Side-chain swaps in an antibody Fv designed against EthD

The target was the ethyl tert-butyl ether degradation protein EthD, from Pseudomonadaceae.

Target sequence: MYCVTVIYPRAEDGHFDFDYYRNQHIPHILKLLGDNVQRVELRRGLQAVDGTPAPFHCLLNTHILSAEQFQSVMAANADWVANDIPRYTNLQPIIQIDEIL

Starting Fv, with its heavy chain (HC) and light chain (LC) each numbered sequentially: VH: EVQLVQSGAEVKKPGESLKISCKGSGYFLILDWEGWVRQMPGKGLEWMGIIYLLFGVTRYSPSFQGQVTISADKSITTAYLQWSSLKASDTAMYYCARYNKGRTSPNKMLWGQGTLVTVSS VL: DIVMTQTPLSSPVTLGQPASISCRSSQSLVDSHGDTYLSWLQQRPGQPPRLLIYEASNRDSGVPDRFSGSGAGTDFTLKISRVEAEDVGVYYCMQIFEIPYTFGGGTKVEIK

Predicted complex (target, then binder):
């Protein structure tokens, strides 16, 4: 079992459209990934533990069965992904594939 | 200030390998794509292919598929175009370009100065 | 592959007069969100290409307002309201709607 973690770090002048992301972008990604997806969790950063602004504005965890299938699907759809991200954010995503222990 | 700076002109013989570079001088968004364009002497512009920097995925025009390799370093500051075996018909000017997908960028597209490749015996 | 057809091939123009360049695509360049993936490039003699217009009608930063783009779907026009000596060169339309990206054949603008 793997998790794809997408993090959008906070940046000055950053914006993020959670309604588009949740209602347009994520559903399209889930359709492309199909049965590989086991769980999805979307988080909005509130604050750091010390009360300062949250270092991560948005965090998405997607539990998947096959990391290889994920990479193949993203490669096949790279055009759409690259064109859609600017519709909801100017933040730079960090994307990591994890093994769930 | 962001600029694209390409490696210098090359004079090669048929059958030799070559790798030319395109280096950005500022921050690039991982959401950008980087592409290569050929201009044969006295001719128009031809897209050779692009690389989506976010996933490192390449897409080639059909006439260049299998003829060249496009790559980028892990820092996404430098992109490359390479041939394993040059032909005389590869004599041309080669431009790199980077397209900014961000909606508030002052410049949507940047072009390198070009790299002249001459392949002759 | 999307075919881009430019006319005219050559546009000799009297200094200070307007120029108009047409580009036609073999299919619509408009996506499901209404965005148009048509750009205009200028290549002055001996220089690399330069973006003038993106998304059919938006001037890139630093492009003089005498350049304007218009059109939708499959038919596009670049206009130069008053041609100046520095406008001599070859103009290309290009689509980045789908891979492979393609250029028009170019239009040479020259002073007569």
């Amino acid at each position: 079992m793997y998790c794809v973690t997408v993090i959008y770090p906070r940046a000055e002048d950053g914006h993020f459209d959670f309604d588009y992301y949740r209602n347009q972008h994520i559903p399209h990604i889930l359709k492309l990934l199909g049965d590989n997806v086991q769980r999805v969790e979307l988080r909005r950063g509130l604050q750091a533990v010390d009360g300062t602004p949250a270092p991560f504005h948005c965090l998405l965890n997607t539990h998947i069965l096959s990391a290889e299938q994920f990479q193949s699907v993203m490669a096949a759809n790279a055009d759409w992904v690259a064109n859609d991200i600017p519709r909801y954010t100017n933040l730079q995503p960090i994307i990591q594939i994890d093994e769930i222990l | 200030e962001v600029q694209l700076v390409q490696s210098g002109a090359e004079v090669k013989k048929p059958g030799e390998s070559l790798k030319i570079s395109c280096k950005g001088s500022g921050y690039f968004l991982i959401l950008d794509w980087e592409g290569w364009v050929r201009q044969m002497p006295g001719k128009g512009l031809e897209w050779m292919g692009i690389i989506y920097l976010l996933f490192g995925v390449t897409r080639y025009s059909p006439s260049f598929q299998g003829q060249v390799t496009i790559s980028a370093d892990k820092s996404i500051t430098t992109a490359y175009l390479q041939w394993s075996s040059l032909k005389a018909s590869d004599t041309a000017m080669y431009y790199c370009a980077r397209y900014n997908k961000g909606r508030t960028s002052p410049n949507k597209m940047l072009w390198g100065q070009g790299t002249l490749v001459t392949v002759s015996s | 592959d999307i075919v881009m057809t430019q006319t005219p091939l050559s546009s000799p123009v009297t200094l200070g007069q307007p120029a108009s360049i047409s580009c036609r695509s073999s299919q619509s360049l408009v996506d499901s969100h209404g965005d148009t993936y048509l750009s205009w490039l200028q290549q002055r003699p001996g220089q690399p290409p330069r973006l003038l217009i993106y998304e059919a009608s938006n001037r890139d930063s630093g492009v003089p307002d005498r350049f304007s783009g218009s059109g939708a779907g499959t038919d596009f026009t670049l206009k130069i309201s008053r041609v100046e000596a520095e406008d001599v060169g070859v103009y290309y339309c290009m689509q980045i709607f789908e891979i492979p990206y393609t250029f028009g054949g170019g239009t040479k603008v020259e002073i007569k």

Every structure and binding outcome described here was predicted by computation, and none was measured in an assay.

Candidate 1. With HC F55R, the Fv was expected to be a much weaker binder than the starting design, which remained the reference. HC F55, in CDR-H2, had rested against target M74 and V81, two nonpolar helix residues. The arginine variant could not be placed reliably on the target, so its contacts were unknown. A charged side chain was probably a poor substitute for an aromatic ring on this greasy patch.

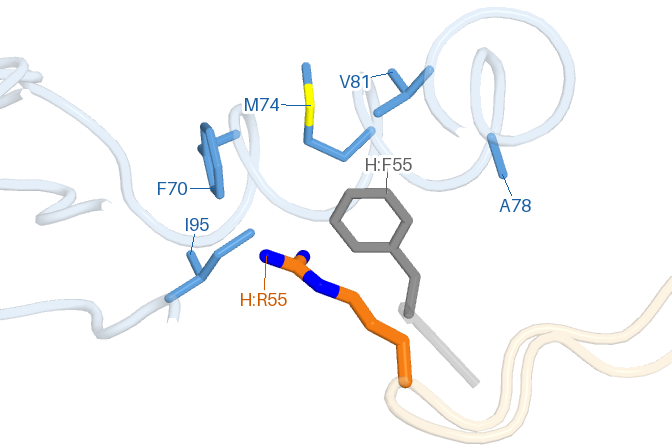
HC F55R is overlaid on the reference pose near target F70, M74, A78, V81 and I95, with the old side chain gray, the new one orange and target residues blue. Dashes in these pictures mark polar contacts in a single prediction; the discussion ignores those that don't recur across predictions.

Candidate 2. HC L29S and LC Y101R together gave a predicted stronger binder, which became the reference. LC Y101 had made no lasting contact, whereas the arginine formed a salt bridge from CDR-L3 to target D79. HC L29 had packed against target Q92, which the smaller serine only grazed. Elsewhere, HC F55 gained contact with target A78, and HC R59 lost its hydrogen bond to the backbone of target A75. The new charge pair was a plausible source of the gain, but neither swap was tested alone.

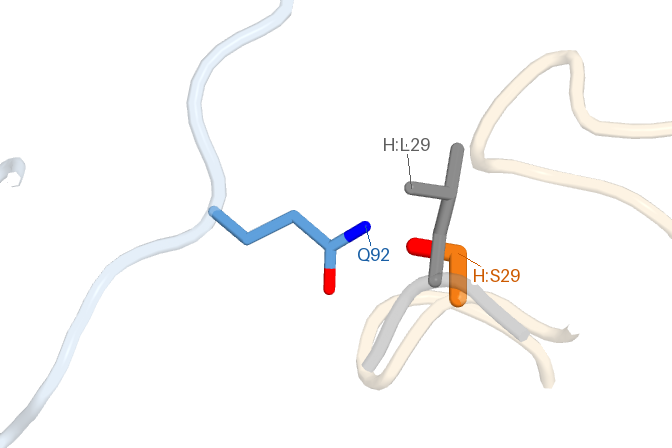
HC L29S is shown beside target Q92.

Candidate 3. Combining HC S29N, Y52H and F55D was expected to weaken binding greatly, and the reference stood. HC Y52 had lain against target A78 and D79 and hydrogen-bonded to the latter, HC F55 had covered target M74, A78 and V81, and HC S29 had brushed target Q92. No dependable pose emerged for the variant. Aspartate probably suited the nonpolar patch no better than arginine had, and the shorter histidine may have fallen short of target D79, although the effects could not be separated.

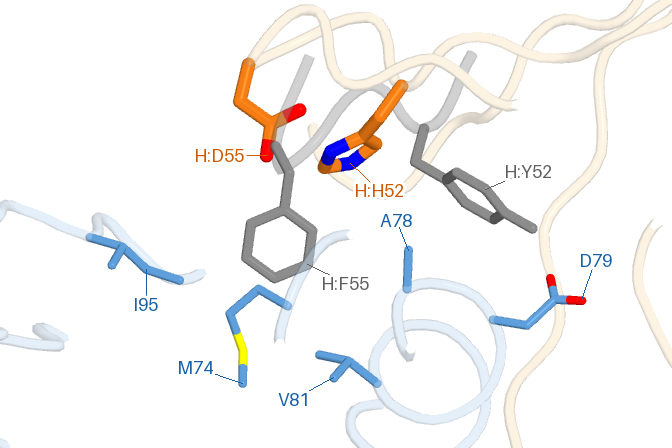
HC F55D and Y52H are overlaid on the reference pose with target M74, A78, D79, V81 and I95.

Candidate 4. The swaps HC L31R, LC H33W and LC Y37N produced an expected weaker binder and were dropped. HC R31 kept the leucine's contacts with target I85 and P93 and added target N90. LC W33 retained the histidine's hydrogen bond to target Y20 and contact with target R87, and also reached target W80, N83 and D84, hydrogen-bonding to the last. LC N37 lost the tyrosine's faint contact with target N83 and R87, while HC R59 regained its backbone hydrogen bond to target A75. The added contacts may have been outweighed by the cost of putting a charge beside nonpolar residues or of removing the tyrosine ring.

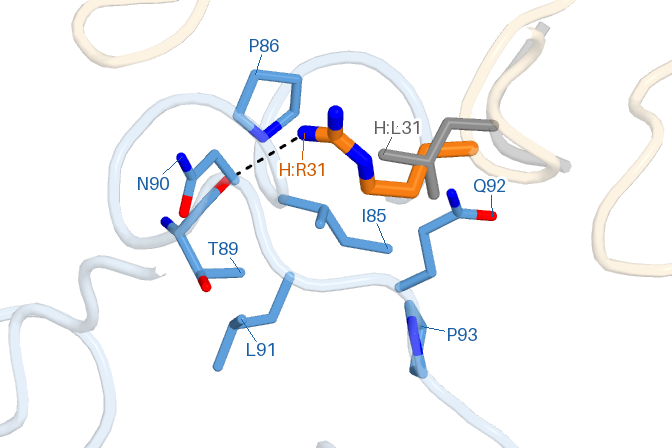
HC L31R is shown among target I85, P86, N90, P93 and their neighbors.

Candidate 5. A much weaker binder was predicted for HC S29R with LC D31F, so neither was kept. LC D31 had formed a salt bridge with target R87, while HC S29 had only skimmed target Q92. The variant's placement was too uncertain to read new contacts. Phenylalanine cannot supply the negative charge that paired with target R87, which offered a likely explanation, though the bulky arginine at HC 29 could also have contributed.

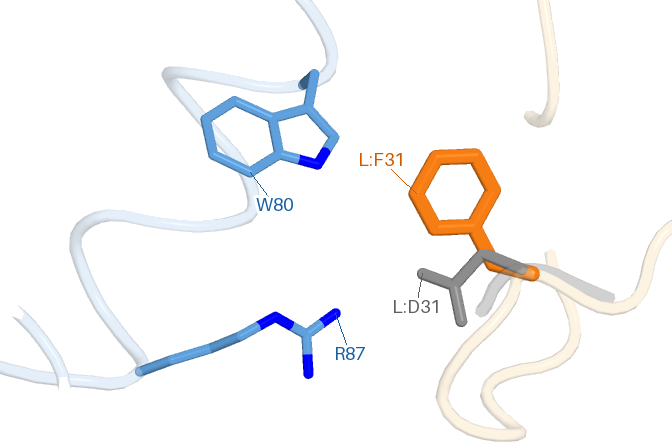
LC D31F is overlaid on the reference pose beside target W80 and R87.

Candidate 6. Carrying HC I30S, P106N and K108V, this candidate was expected to be a stronger binder and became the reference. HC S30 gave up the isoleucine's packing against target Q92 but preserved the backbone hydrogen bond to it. HC 106 and 108, in CDR-H3, had no persistent contact with the target before or after. The contacts did not explain the gain, although replacing a proline and a lysine might have changed the loop's preferred shape.

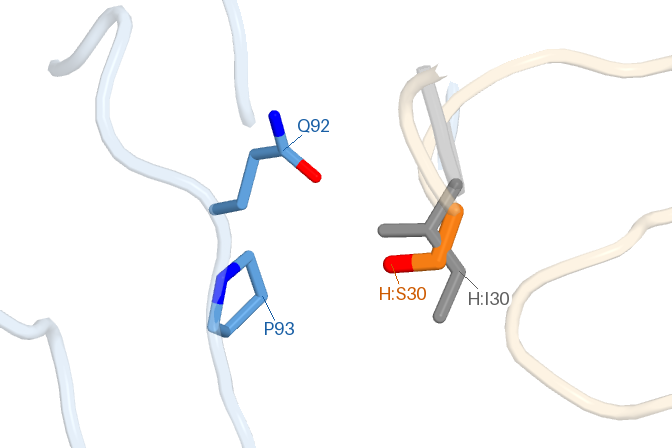
HC I30S is shown with target Q92 and P93.

Candidate 7. HC R59H, HC G102A and LC D31S made for a much weaker predicted binder, leaving the reference unchanged. HC H59 traded the arginine's glancing contact with target A76 for a hydrogen bond to the backbone of target A75. HC A102 settled against target P86, where glycine had only grazed target P86 and N90. LC S31, however, lost the salt bridge to target R87 and scarcely reached that residue. Taken with candidate 5, this suggested that the negative charge at LC 31 mattered, though neither candidate isolated it.

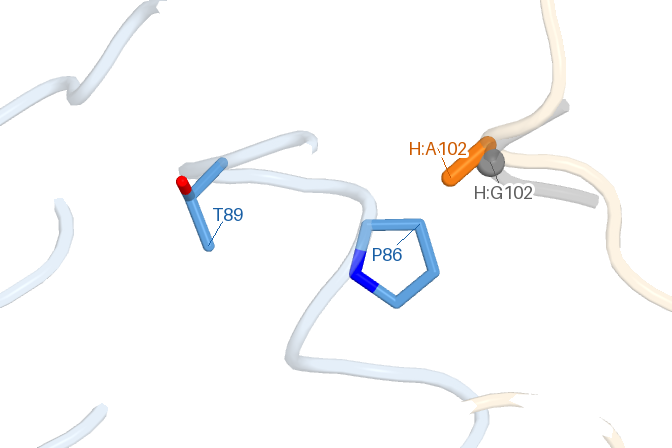
HC G102A is shown near target P86 and T89.

Candidate 8. The single swap HC N100R was expected to give a stronger binder, and it was carried forward into a new reference. Neither the asparagine nor the arginine held a steady contact with the target. The difference appeared further along CDR-H3, where HC R103 now packed against target H15 and P86 and hydrogen-bonded to that histidine. The benefit was therefore probably indirect, perhaps through a better-positioned loop, and could not be assigned to any one new contact.

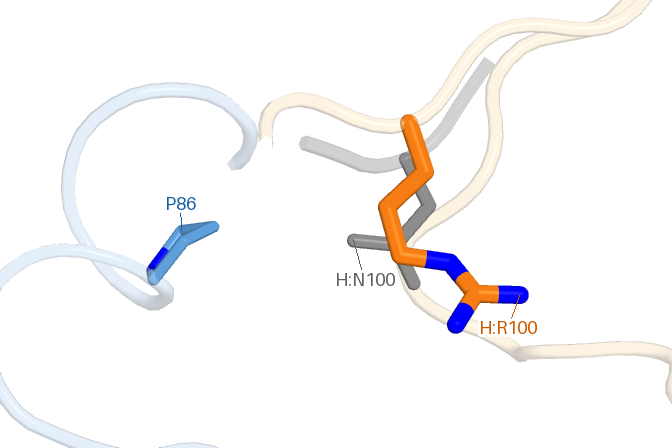
HC N100R is shown with target P86.

Candidate 9. Pairing HC K101F with HC G102T led to a much weaker expected binder, which was set aside. HC K101 had lain against target N83, close to the like charge of target R87. Phenylalanine removed that apparent repulsion but sat against target P86 and N90 instead. HC T102 lost the glycine's slight touch on target P86, and HC R103 let go of target H15. The lysine's fit beside target N83 may have been worth more than its unfavorable charge neighbor cost.

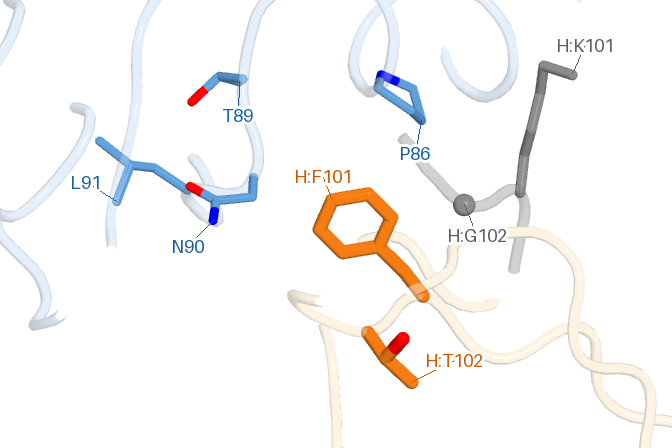
HC K101F and G102T are shown near target P86, T89, N90 and L91, with the reference binder overlaid on the new pose.

Candidate 10. With HC F28W, HC K101F and LC E98Q, predicted binding was much weaker, and the reference held. HC F101 again exchanged target N83 for target P86 and N90. HC W28 lost a marginal contact with target Q92, while LC Q98 acquired one with target D79. Also lost were the backbone hydrogen bond between HC S30 and target Q92, the contact of HC F55 with target I95, and the hydrogen bond from HC R103 to target H15. Losses across all three heavy-chain loops suggested that the Fv had shifted on the target.

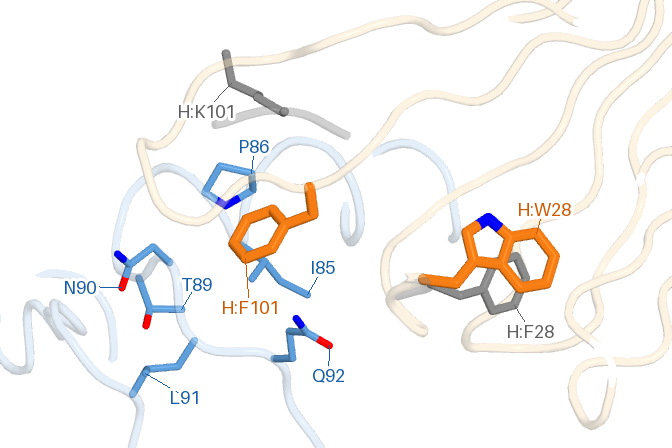
HC K101F and F28W are shown near target I85, P86, T89, N90, L91 and Q92, with the reference binder overlaid on the new pose.

Candidate 11. HC K101F on its own was expected to make a much weaker binder and was not adopted. The ring leaned on target P86 in place of the lysine's contact with target N83. HC L54 and F55 both lost their packing against target I95, and HC R103 lost its hydrogen bond to target H15. This swap alone was thus enough for a large predicted loss, possibly because accommodating a rigid ring disturbed packing as far away as CDR-H2.

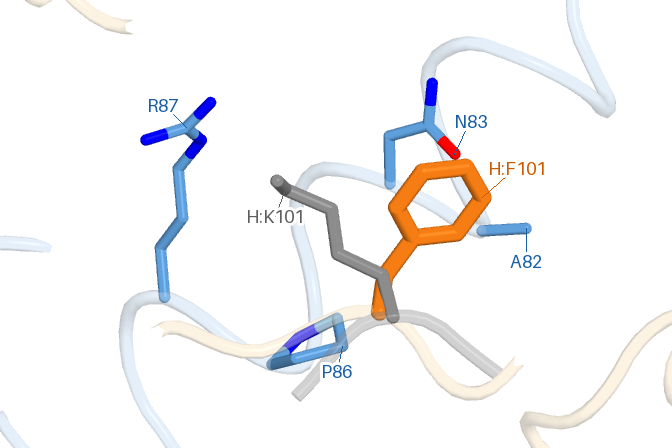
HC K101F is shown among target A82, N83, P86 and R87.

Candidate 12. HC W33K yielded a predicted weaker binder, so the tryptophan stayed. It had only brushed target D79, whereas the lysine formed a salt bridge with that residue and a hydrogen bond to target N83. HC L31 gained contact with target P86, but LC Y37 lost its packing against target N83. The tryptophan may have supported the surrounding loops, and since target D79 already had LC R101 as a partner, another cation may not have repaid the cost of shedding its water.

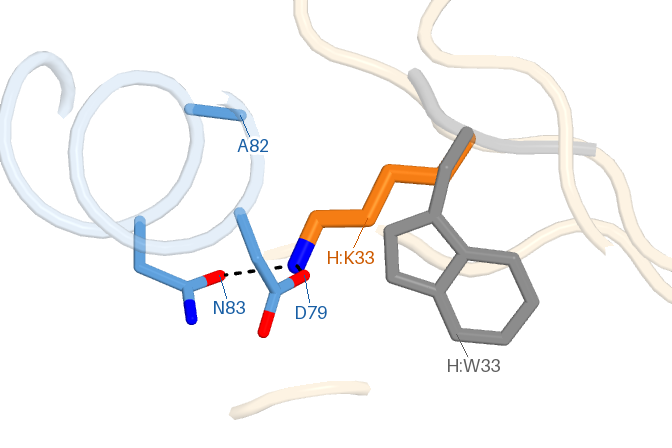
HC W33K is shown with target D79, A82 and N83.

Candidate 13. After LC I96L, the Fv was expected to bind about as well as the reference, which was retained. Both side chains made only glancing contact with target D79, as might be expected of nonpolar isomers. HC V57 gained packing against target A78 and HC R103 gained a salt bridge to target D17, but these additions brought no clear predicted benefit.

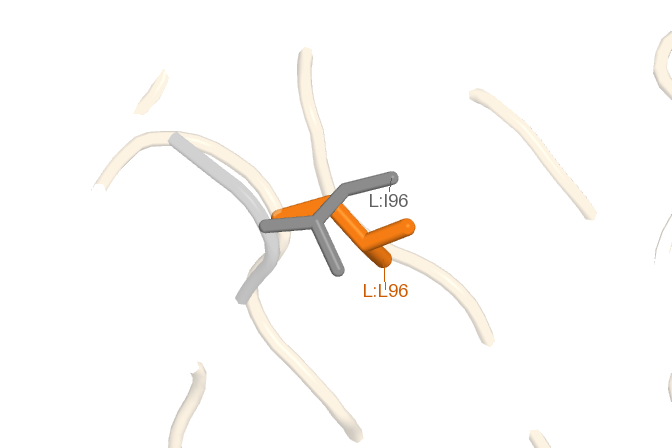
LC I96L is shown, with no target residue near enough to be drawn.

Candidate 14. HC Y99Q together with HC K101F was expected to produce a much weaker binder, and both were discarded. HC Q99 lost the tyrosine's light contact with target N83. HC F101 also left that residue and spread across target I85, P86, N90, L91 and Q92. Meanwhile, HC L54 parted from target P93 and HC R103 from target H15. Even this broad contact for the ring seemed to come at the expense of the existing fit.

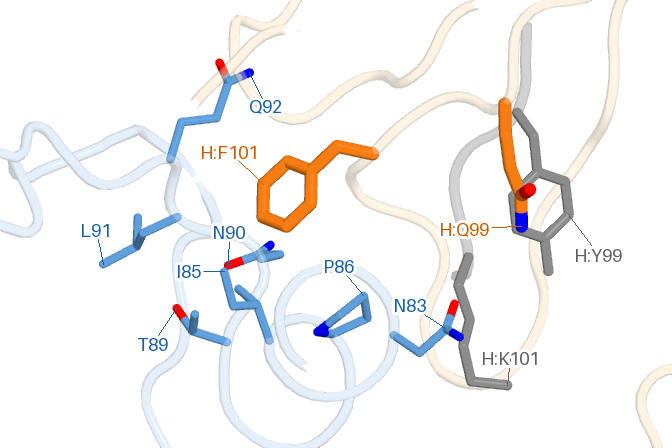
HC K101F and Y99Q are shown near target N83, I85, P86 and T89 to Q92, with the reference binder overlaid on the new pose.

Candidate 15. HC G102T with LC I99L left predicted binding essentially unchanged, and the reference was kept. The threonine lost the glycine's faint contact with target P86, and LC 99 had no stable target contact in either form. HC R103 lost both its hydrogen bond and its packing with target H15, which suggested that these were dispensable. The result also pointed to HC K101F as the main liability in candidate 9.

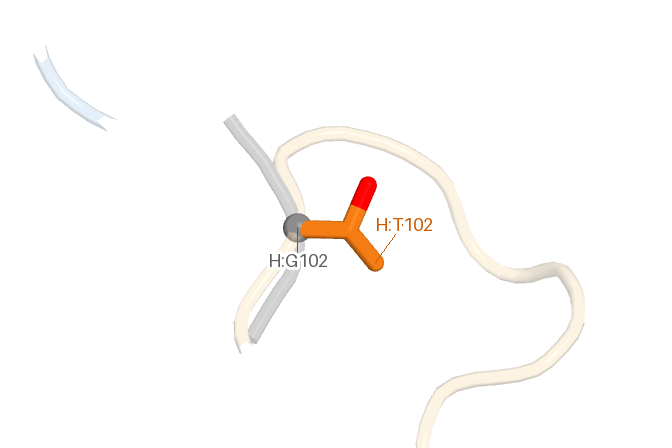
HC G102T is shown, with no target residue within drawing range.

Candidate 16. The combination of HC E34I, K101F and S105M was predicted to be a much weaker binder and went no further. HC 34 and 105 made no regular contact with the target before or after. HC F101 again moved from target N83 to target P86, and HC R103 lost both target H15 and P86, although HC W33 gained packing against target A82. The outcome resembled that of HC K101F alone, so the accompanying swaps evidently did not rescue it.

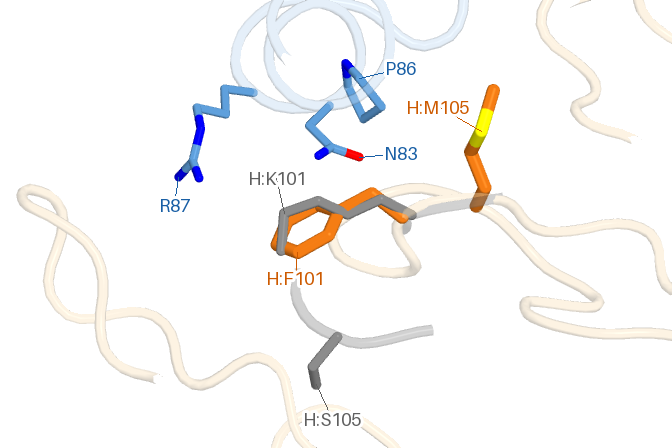
HC K101F and S105M are shown with target N83, P86 and R87.

Candidate 17. LC I99L alone gave a binder of about the same expected strength, and the reference did not change. Neither residue engaged the target consistently from this CDR-L3 position. In agreement with candidate 15, moving a branch point in this nonpolar side chain appeared to matter little.

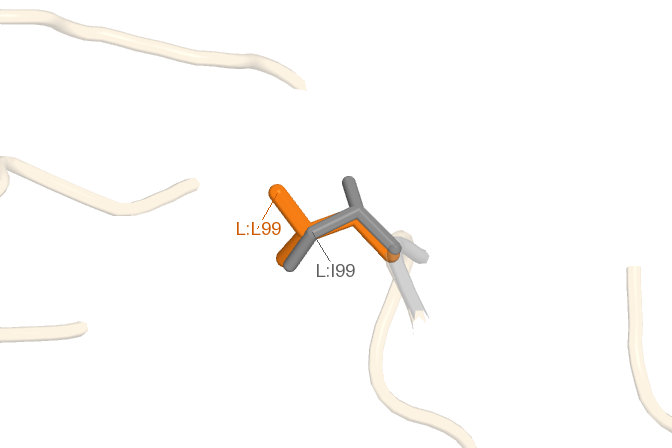
LC I99L is shown, with no target residue close enough to appear.

The best design overall was candidate 8, which carried HC L29S, I30S, N100R, P106N and K108V, plus LC Y101R. It was expected to be a much stronger binder than the starting Fv, and its interface was modelled with confidence.

Final sequence: VH: EVQLVQSGAEVKKPGESLKISCKGSGYFSSLDWEGWVRQMPGKGLEWMGIIYLLFGVTRYSPSFQGQVTISADKSITTAYLQWSSLKASDTAMYYCARYRKGRTSNNVMLWGQGTLVTVSS VL: DIVMTQTPLSSPVTLGQPASISCRSSQSLVDSHGDTYLSWLQQRPGQPPRLLIYEASNRDSGVPDRFSGSGAGTDFTLKISRVEAEDVGVYYCMQIFEIPRTFGGGTKVEIK

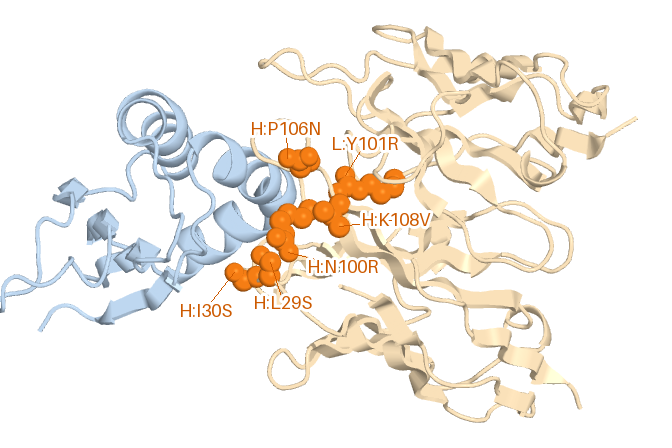
The whole final complex is shown with the target pale blue, the binder pale orange and the side chains that differ from the start as orange spheres.

Taken together, the predictions favored nonpolar side chains over the target's hydrophobic surface: HC F55 against target M74, V81 and I95, HC L54 against target P93 and I95, and HC L31 against target I85 and P93. Around these they favored complementary polar groups. Target D79 took a hydrogen bond from HC Y52 and a salt bridge from LC R101, while target R87 paired with the acidic LC D31 and D35, flanked by LC H33 and Y37. Target Q92 was served by hydrogen bonds from HC Y27 and the small, polar HC S29 and S30. In CDR-H3, the predictions favored lysine at HC 101 beside target N83 and arginine at HC 100, which seemed to act indirectly.

The clearest swaps to avoid, each predicted to weaken binding alone, were HC F55R, K101F and W33K. Removing the acid at LC 31 or placing a charge at HC 31 also looked unfavorable, though only in combination with other swaps. Extra contacts were an unreliable guide, and the predictions favored keeping the hydrophobic patch covered and target D79 and R87 paired with opposite charges.